# Nanobody design against a MarR family regulator

The target was a MarR family winged helix-turn-helix transcriptional regulator from Marinobacter.

Target sequence: MSLSQNASGLIKLANFQAKLLKKQDQWLAGHGISFKEFTIMLHLRQSPTRNMRRVDLAEAVGLSASGITRLLNPMQKIGLVDKEESARDARVSLVRLTEAGEALLADAEHSFNERTEAFMGLLTEGQRAALNELSATRI

Starting nanobody, numbered sequentially along the chain: EVQLVESGGGLVQPGGSLRLSCVGSGRRFRYFPIGWYRQAPGQEPEFLARIRSTGKTKYADSVKGRFTISRDLAKSTVYLQMDYLKPEDTAVYYCNAAKGYGGGDAWGQGTQVTVSS

Predicted structure:
Amino acid sequence: MSLSQNASGLIKLANFQAKLLKKQDQWLAGHGISFKEFTIMLHLRQSPTRNMRRVDLAEAVGLSASGITRLLNPMQKIGLVDKEESARDARVSLVRLTEAGEALLADAEHSFNERTEAFMGLLTEGQRAALNELSATRI
Amino acid sequence: EVQLVESGGGLVQPGGSLRLSCVGSGRRFRYFPIGWYRQAPGQEPEFLARIRSTGKTKYADSVKGRFTISRDLAKSTVYLQMDYLKPEDTAVYYCNAAKGYGGGDAWGQGTQVTVSS
């Protein structure tokens, strides 16, 4: 029994996303961060308190508890994020951007926006519309 | 990783001037607050000045008006201009990139400044 067209289509979509992630990493490489680190930093800046519990951050970026720790530890070592303890509960682990992290994120965001516009310009209007519709679909 | 190299130290007469340089390497140098500290033998390290990525500066009271910190982004260098030097300014001078509590600061190797007639 061979693979159906729909199954093949989903595999091709997964391959497309993998290639896009490689490009996004390349767009950010000059700033010294990966796309995953960039999304972590975006969530931290967007938080109303400018910090997040580690578990909430993991949920936001789609990572496991061990996955978020593997990214945050090196980010803290190189000075982009800090861990802080809640004054009310020492068992709560909060994460925030450092001053260097904020400054790097601003530069990275500018570069990412420019590269995104160039990439999206290579797509047809129909392809952009389909991407927007698909990304808005709940699964 | 941020690496720092100090230079510009030496022997100078009281009342003289020196300019110290802190050359930073690594992709992230420009984003870190860069500070200058000094340590004389048998004494605790003393904060002198800091320049933030925004350009904002802070000075210790002991050197305000005599020392000026500045930054040249194109050369990846932070300077400490030291004027009206006194014998008590004799110390090893270190630059520092502040990385937050968990990251540990990056430090240079130090440059000796000796103020003596």

All structures and outcomes here were computed rather than measured, and each change in binding reflects how a structure prediction model rated that variant's interface.

## The CDR1 and CDR2 loops

The first candidate changed the nanobody's Y to R at position 31 in CDR1 and R to K at position 52 in CDR2. It ranked lower than the starting design, which remained the current lead. Neither had a reliable predicted placement on the target, so contacts could not explain the difference.

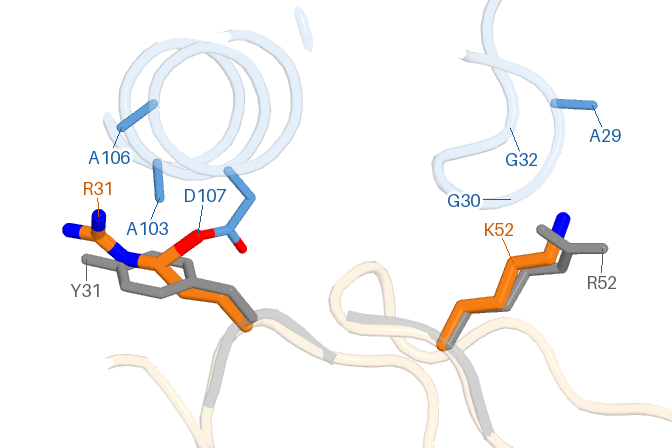
Y to R at position 31 and R to K at position 52 near target G30, G32 and D107, with old side chains gray, new ones orange and target residues blue. Only one of the repeated predictions is pictured each time, with dashes for its possible hydrogen bonds; a bond that most other predictions lack is treated as absent in the text.

Mutating R to A at position 52 on its own lowered predicted affinity. This removed a long, positively charged side chain, but with the pose still uncertain, no lost partner could be identified.

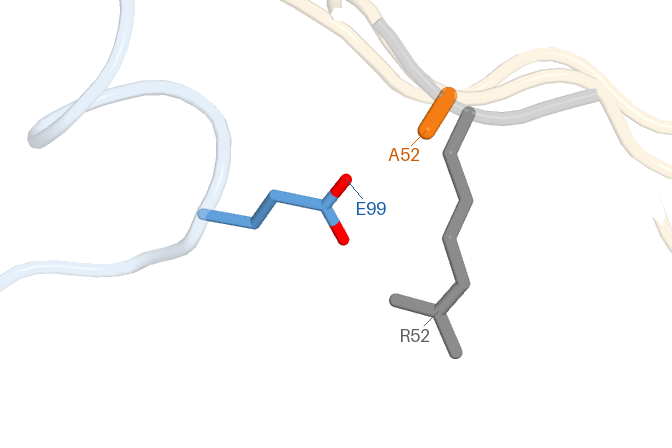
R to A at position 52, with target E99.

R to K at position 27 in CDR1, paired with R to F at position 52, scored below the current lead. One mutation kept a charge and the other traded it for an aromatic ring; the model again settled on no clear binding mode.

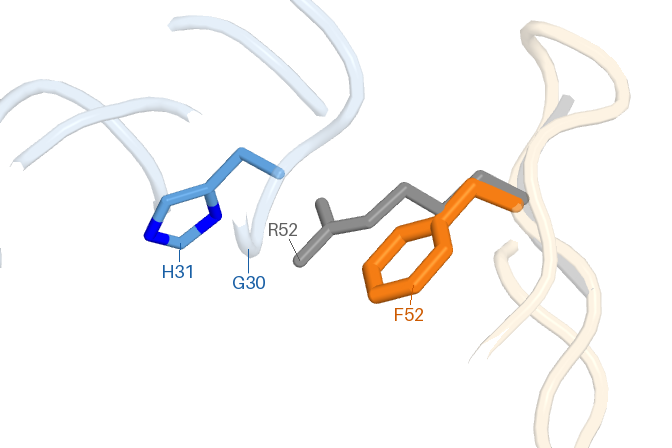
R to F at position 52, with target G30 and H31.

The next candidate carried R to N at position 27 and Y to I at position 31, and it underperformed in silico. Both side chains became smaller, and the docking stayed too uncertain to interpret.

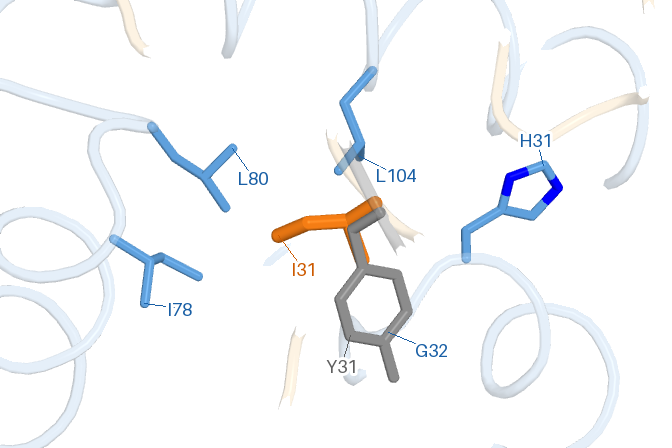
Y to I at position 31, with target H31, I78, L80 and L104.

With F to L at position 32 and P to A at position 33 in CDR1, plus G to S at position 100 in CDR3, predicted affinity fell. Replacing proline and glycine can alter a loop's shape, but there was no trustworthy complex in which to judge that.

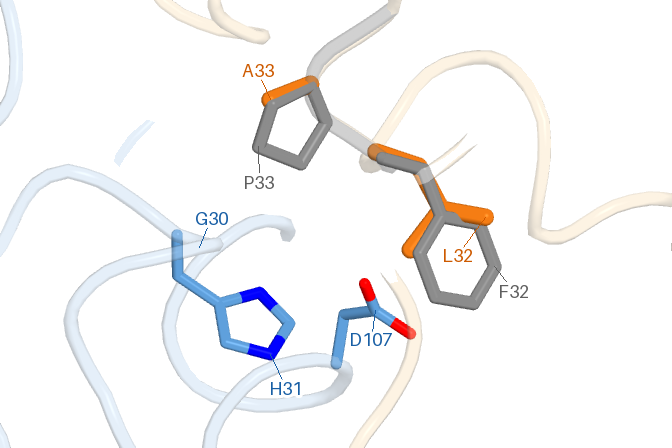
F to L at position 32 and P to A at position 33, with target G30, H31 and D107.

Combining F to E at position 32 with G to V at position 102 in CDR3 gave a lower ranking. An acid replaced a hydrophobic ring and a branched residue replaced a flexible one, without yielding a dependable pose.

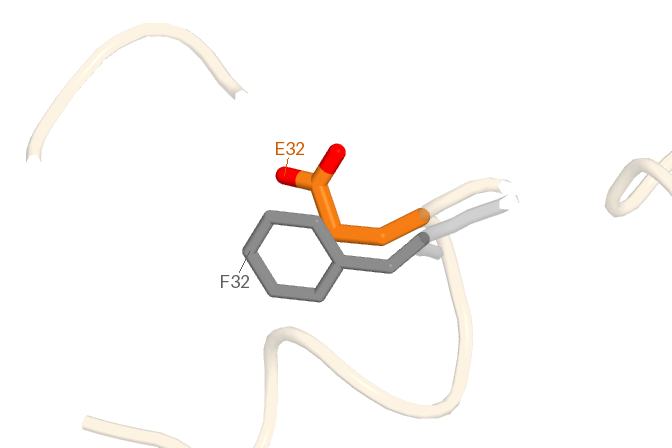
F to E at position 32, with no target residue near enough to draw.

A single mutation in CDR1, R to F at position 28, raised predicted affinity sharply, and this candidate became the current lead. The model now placed the nanobody with confidence, with F28 resting against target G32, I78, L80 and L104. That patch combines aliphatic side chains with a glycine, which leaves room for a ring to approach. It probably suited phenylalanine because burying a nonpolar ring is favorable, whereas burying arginine's charge is costly.

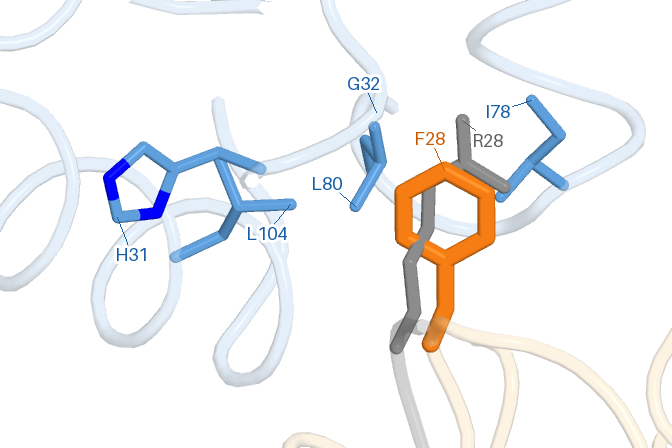
R to F at position 28, with target G32, I78, L80 and L104.

## CDR3 and the edge of the interface

G to A at position 103 left predicted affinity essentially unchanged and was not carried forward. The glycine had only grazed target D82, and the alanine brushed target Q76, K77 and D82. The extra methyl group apparently found room but little to grip.

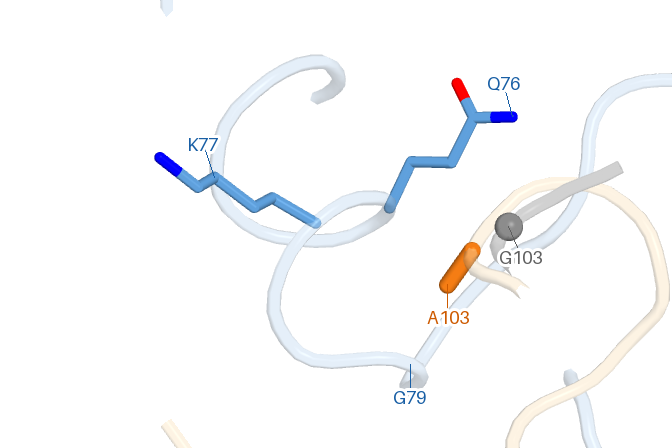
G to A at position 103, with target Q76, K77 and G79.

## The hydrophobic patch and the helix around target E99

A candidate with Y to I at position 31, P to G at position 33 and K to L at position 99 ranked far lower, and its pose became unreliable. In the current lead, Y31 lay along target A100, A103, L104 and D107 and hydrogen-bonded to that aspartate. P33 leaned on target E99, while the nanobody's K99 touched target G79 and hydrogen-bonded to the backbone of target K77. Isoleucine and leucine side chains cannot form hydrogen bonds, and glycine loosens a loop, so any of the mutations could have contributed.

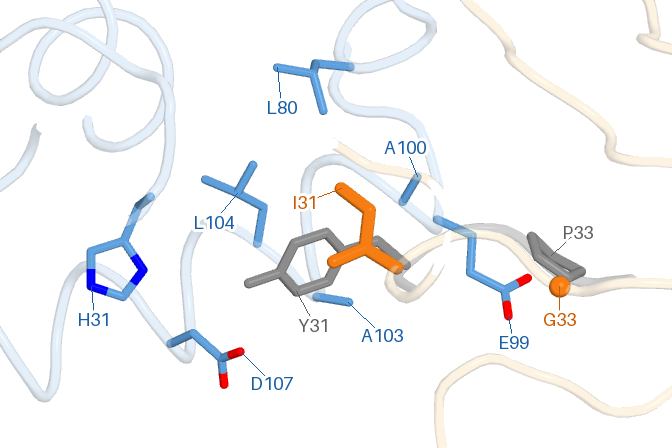
Y to I at position 31 and P to G at position 33, with target E99, A100, L104 and D107.

R to K at position 27 together with F to I at position 28 scored far below the current lead. R27 had hydrogen-bonded to the backbone of target A29 and lain against target G32, beside the patch covered by F28. The variant had no well-defined placement. Isoleucine may have lacked the ring's broad, flat surface, although the lysine could also have been responsible.

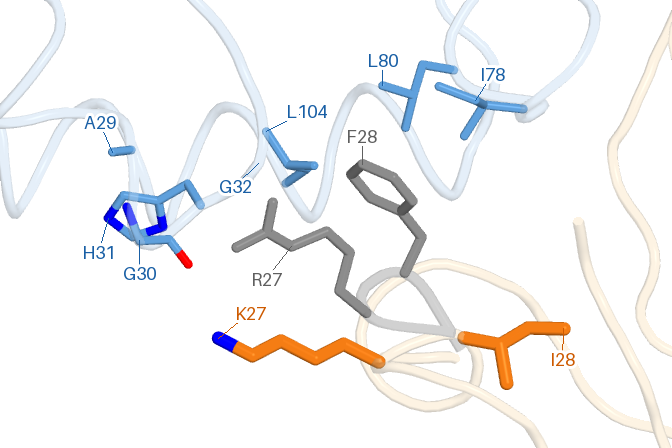
F to I at position 28 and R to K at position 27, with target A29, G32, I78, L80 and L104.

Predicted affinity dropped steeply with P to N at position 33 alone. The asparagine formed a hydrogen bond to target E99, but the proline's packing against that residue disappeared, as did that of the nanobody's R52. A new hydrogen bond was therefore no guarantee of improvement. Proline's compact ring and restricted backbone probably supported a closer fit.

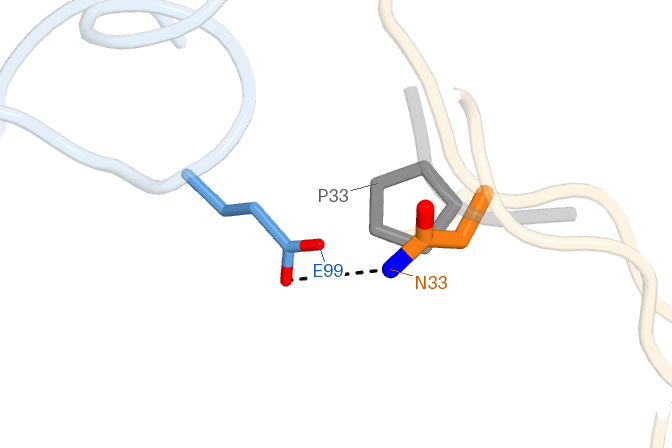
P to N at position 33, with target E99.

R to K at position 27, F to M at position 28 and R to K at position 30 together underperformed badly in silico. The model lost confidence in the complex, which had featured R27's backbone-directed hydrogen bond, F28's packing and a salt bridge from R30 to target D107. Lysine keeps arginine's charge but has less reach, and methionine is hydrophobic but flexible. Such conservative changes may still disturb a fit, though their individual effects were not separated.

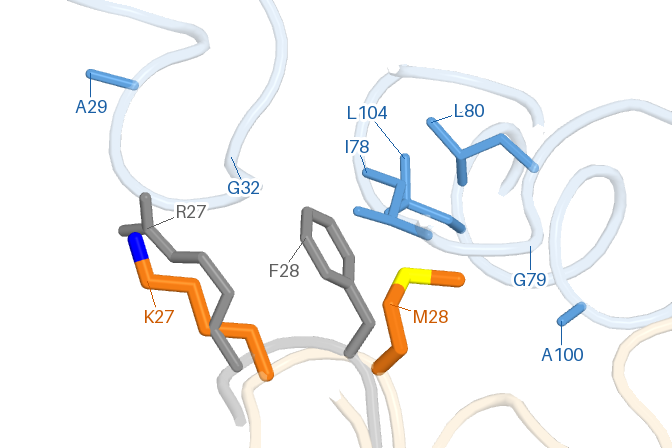
F to M at position 28 and R to K at position 27, with target A29, G32, I78, L80 and L104.

Pairing F to I at position 28 with F to N at position 32 led to a much lower ranking. Both rings had met nonpolar surface, with F32 sitting against target G79 and A100. With both gone, no reliable pose remained, plausibly because too little of that surface could be covered.

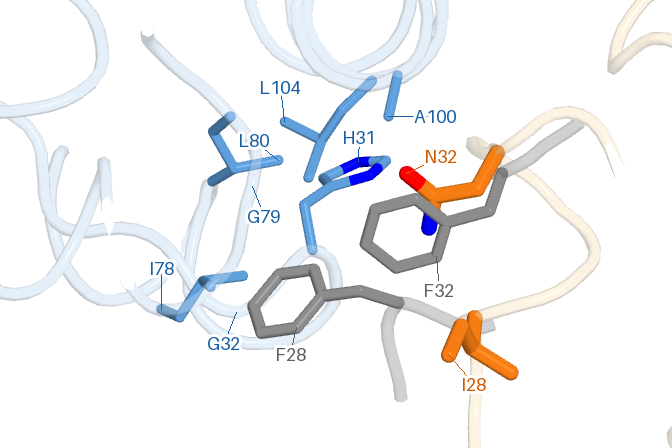
F to I at position 28 and F to N at position 32, with target I78, G79, L80, A100 and L104.

The candidate bearing P to L at position 33 and R to F at position 52 scored well below the current lead, by a large margin. Both original residues had pressed against target E99, and R52 had also formed a salt bridge with it. Leucine and phenylalanine offer nothing to balance a carboxylate, which may explain why the placement became uncertain.

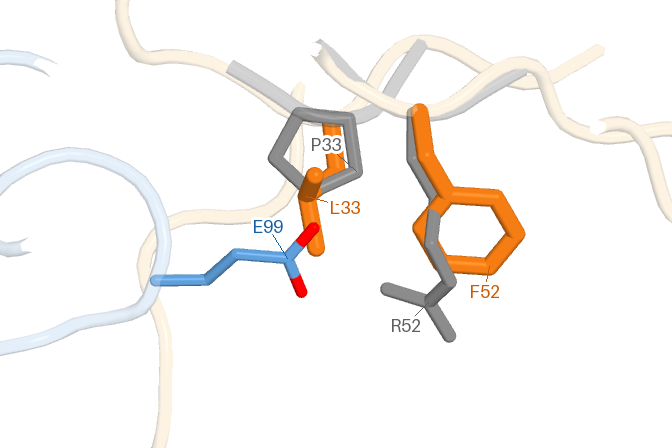
P to L at position 33 and R to F at position 52, with target E99.

Tested alone, F to N at position 32 caused a large fall in predicted affinity. The pose was no longer dependable, even with F28 present. Target G79 and A100 are small residues that a ring can lie across, and a short polar amide was probably a poor substitute. This mutation was thus damaging in the model without any change at position 28.

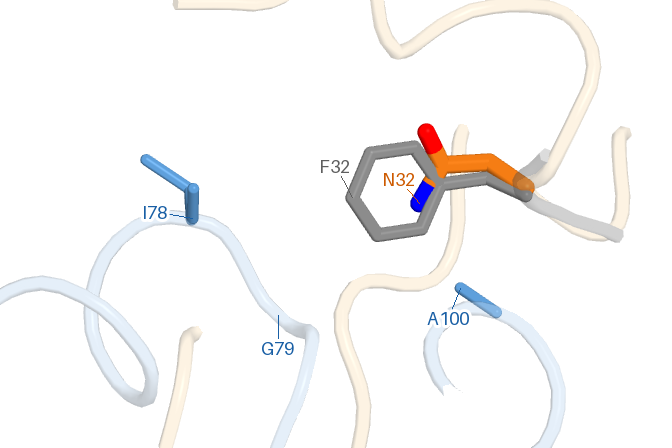
F to N at position 32, with target I78, G79 and A100.

## CDR3 and the strand at target D82

R to K at position 52, Y to K at position 101 and G to T at position 102 together outperformed the current lead in silico and were all carried forward. K52 preserved the packing and salt bridge with target E99. K101 kept its backbone hydrogen bond to target D82 but gave up the tyrosine's packing on target D82 and K83.

Where G102 had hardly reached target D82, T102 hydrogen-bonded to target Q76 and D82 and to the backbone of target K83, and its own backbone also bonded to D82. Threonine's hydroxyl and its preference for extended conformations suit a polar strand edge. That made it a plausible source of the gain, but no candidate isolated it.

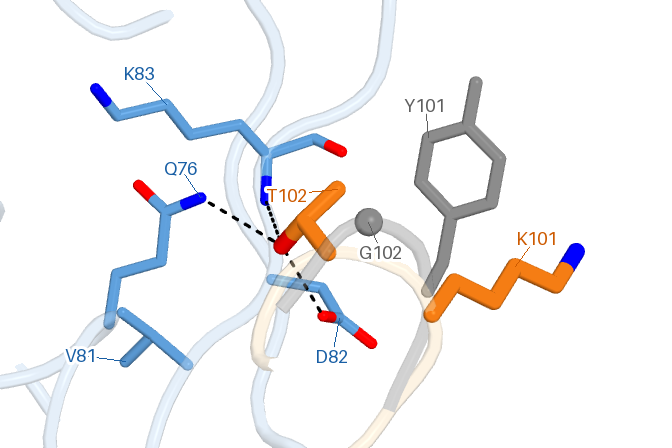
G to T at position 102 and Y to K at position 101, with target Q76, D82 and K83.

Predicted affinity rose with A to D at position 98 plus G to A at position 103, and this candidate became the current lead. A98 had made no consistent target contact, while D98 sat near the like charge of target E99, normally an unfavorable arrangement. A103 added a glancing contact with target K77 to those with Q76 and D82. T102 gained packing on target Q76 and D82 but lost its hydrogen bond to Q76, and the nanobody's K99 stopped packing on target G79.

These mixed changes did not clearly explain the gain. The alanine had been neutral in an earlier background, so neither mutation could be credited alone.

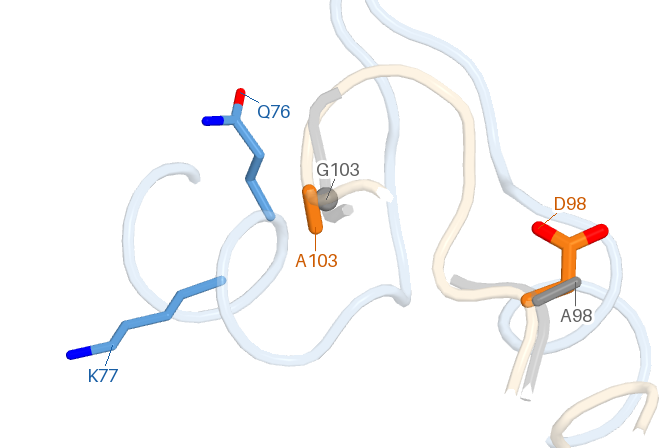
G to A at position 103 and A to D at position 98, with target Q76 and K77.

## The interface as a whole

The best design overall carried F28, K52, D98, K101, T102 and A103. It ranked far higher than the starting nanobody and had a confidently predicted interface.

Final sequence: EVQLVESGGGLVQPGGSLRLSCVGSGRFFRYFPIGWYRQAPGQEPEFLARIKSTGKTKYADSVKGRFTISRDLAKSTVYLQMDYLKPEDTAVYYCNADKGKTAGDAWGQGTQVTVSS

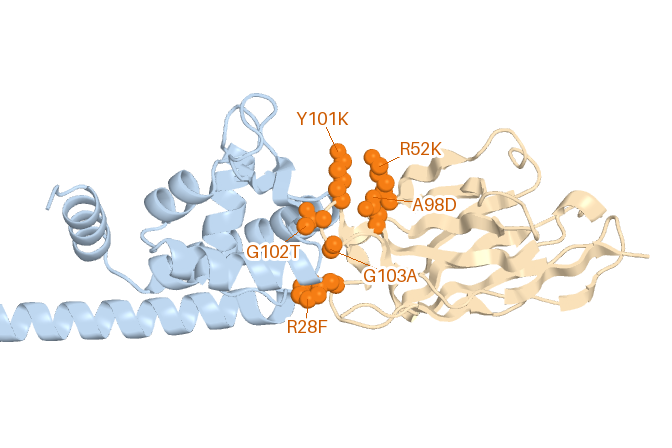
The final complex, with the target pale blue, the nanobody pale orange and side chains that differ from the start as orange spheres.

The predictions favored aromatic rings in CDR1. The clearest evidence was for F28 on target G32, I78, L80 and L104, and for F32 on target G79 and A100. Y31 covered the neighboring helix and hydrogen-bonded to target D107, though it was never mutated alone.

Around target E99, the modelled interface favored a compact P33 and positive charges at nanobody positions 50 and 52, with either R or K forming the salt bridge from 52. The nanobody's R27 and K99 supplied hydrogen bonds to the target backbone at A29 and K77. At target D82 and K83, the preferred designs used the backbone of position 101 and a small hydroxyl-bearing residue at 102.

The predictions argued against asparagine at positions 32 and 33. Less directly, because other mutations came along, they disfavored replacing F28 with I or M and placing hydrophobic residues at 52. D98 appeared in the best design, but the predictions gave no general reason to put an acid beside target E99.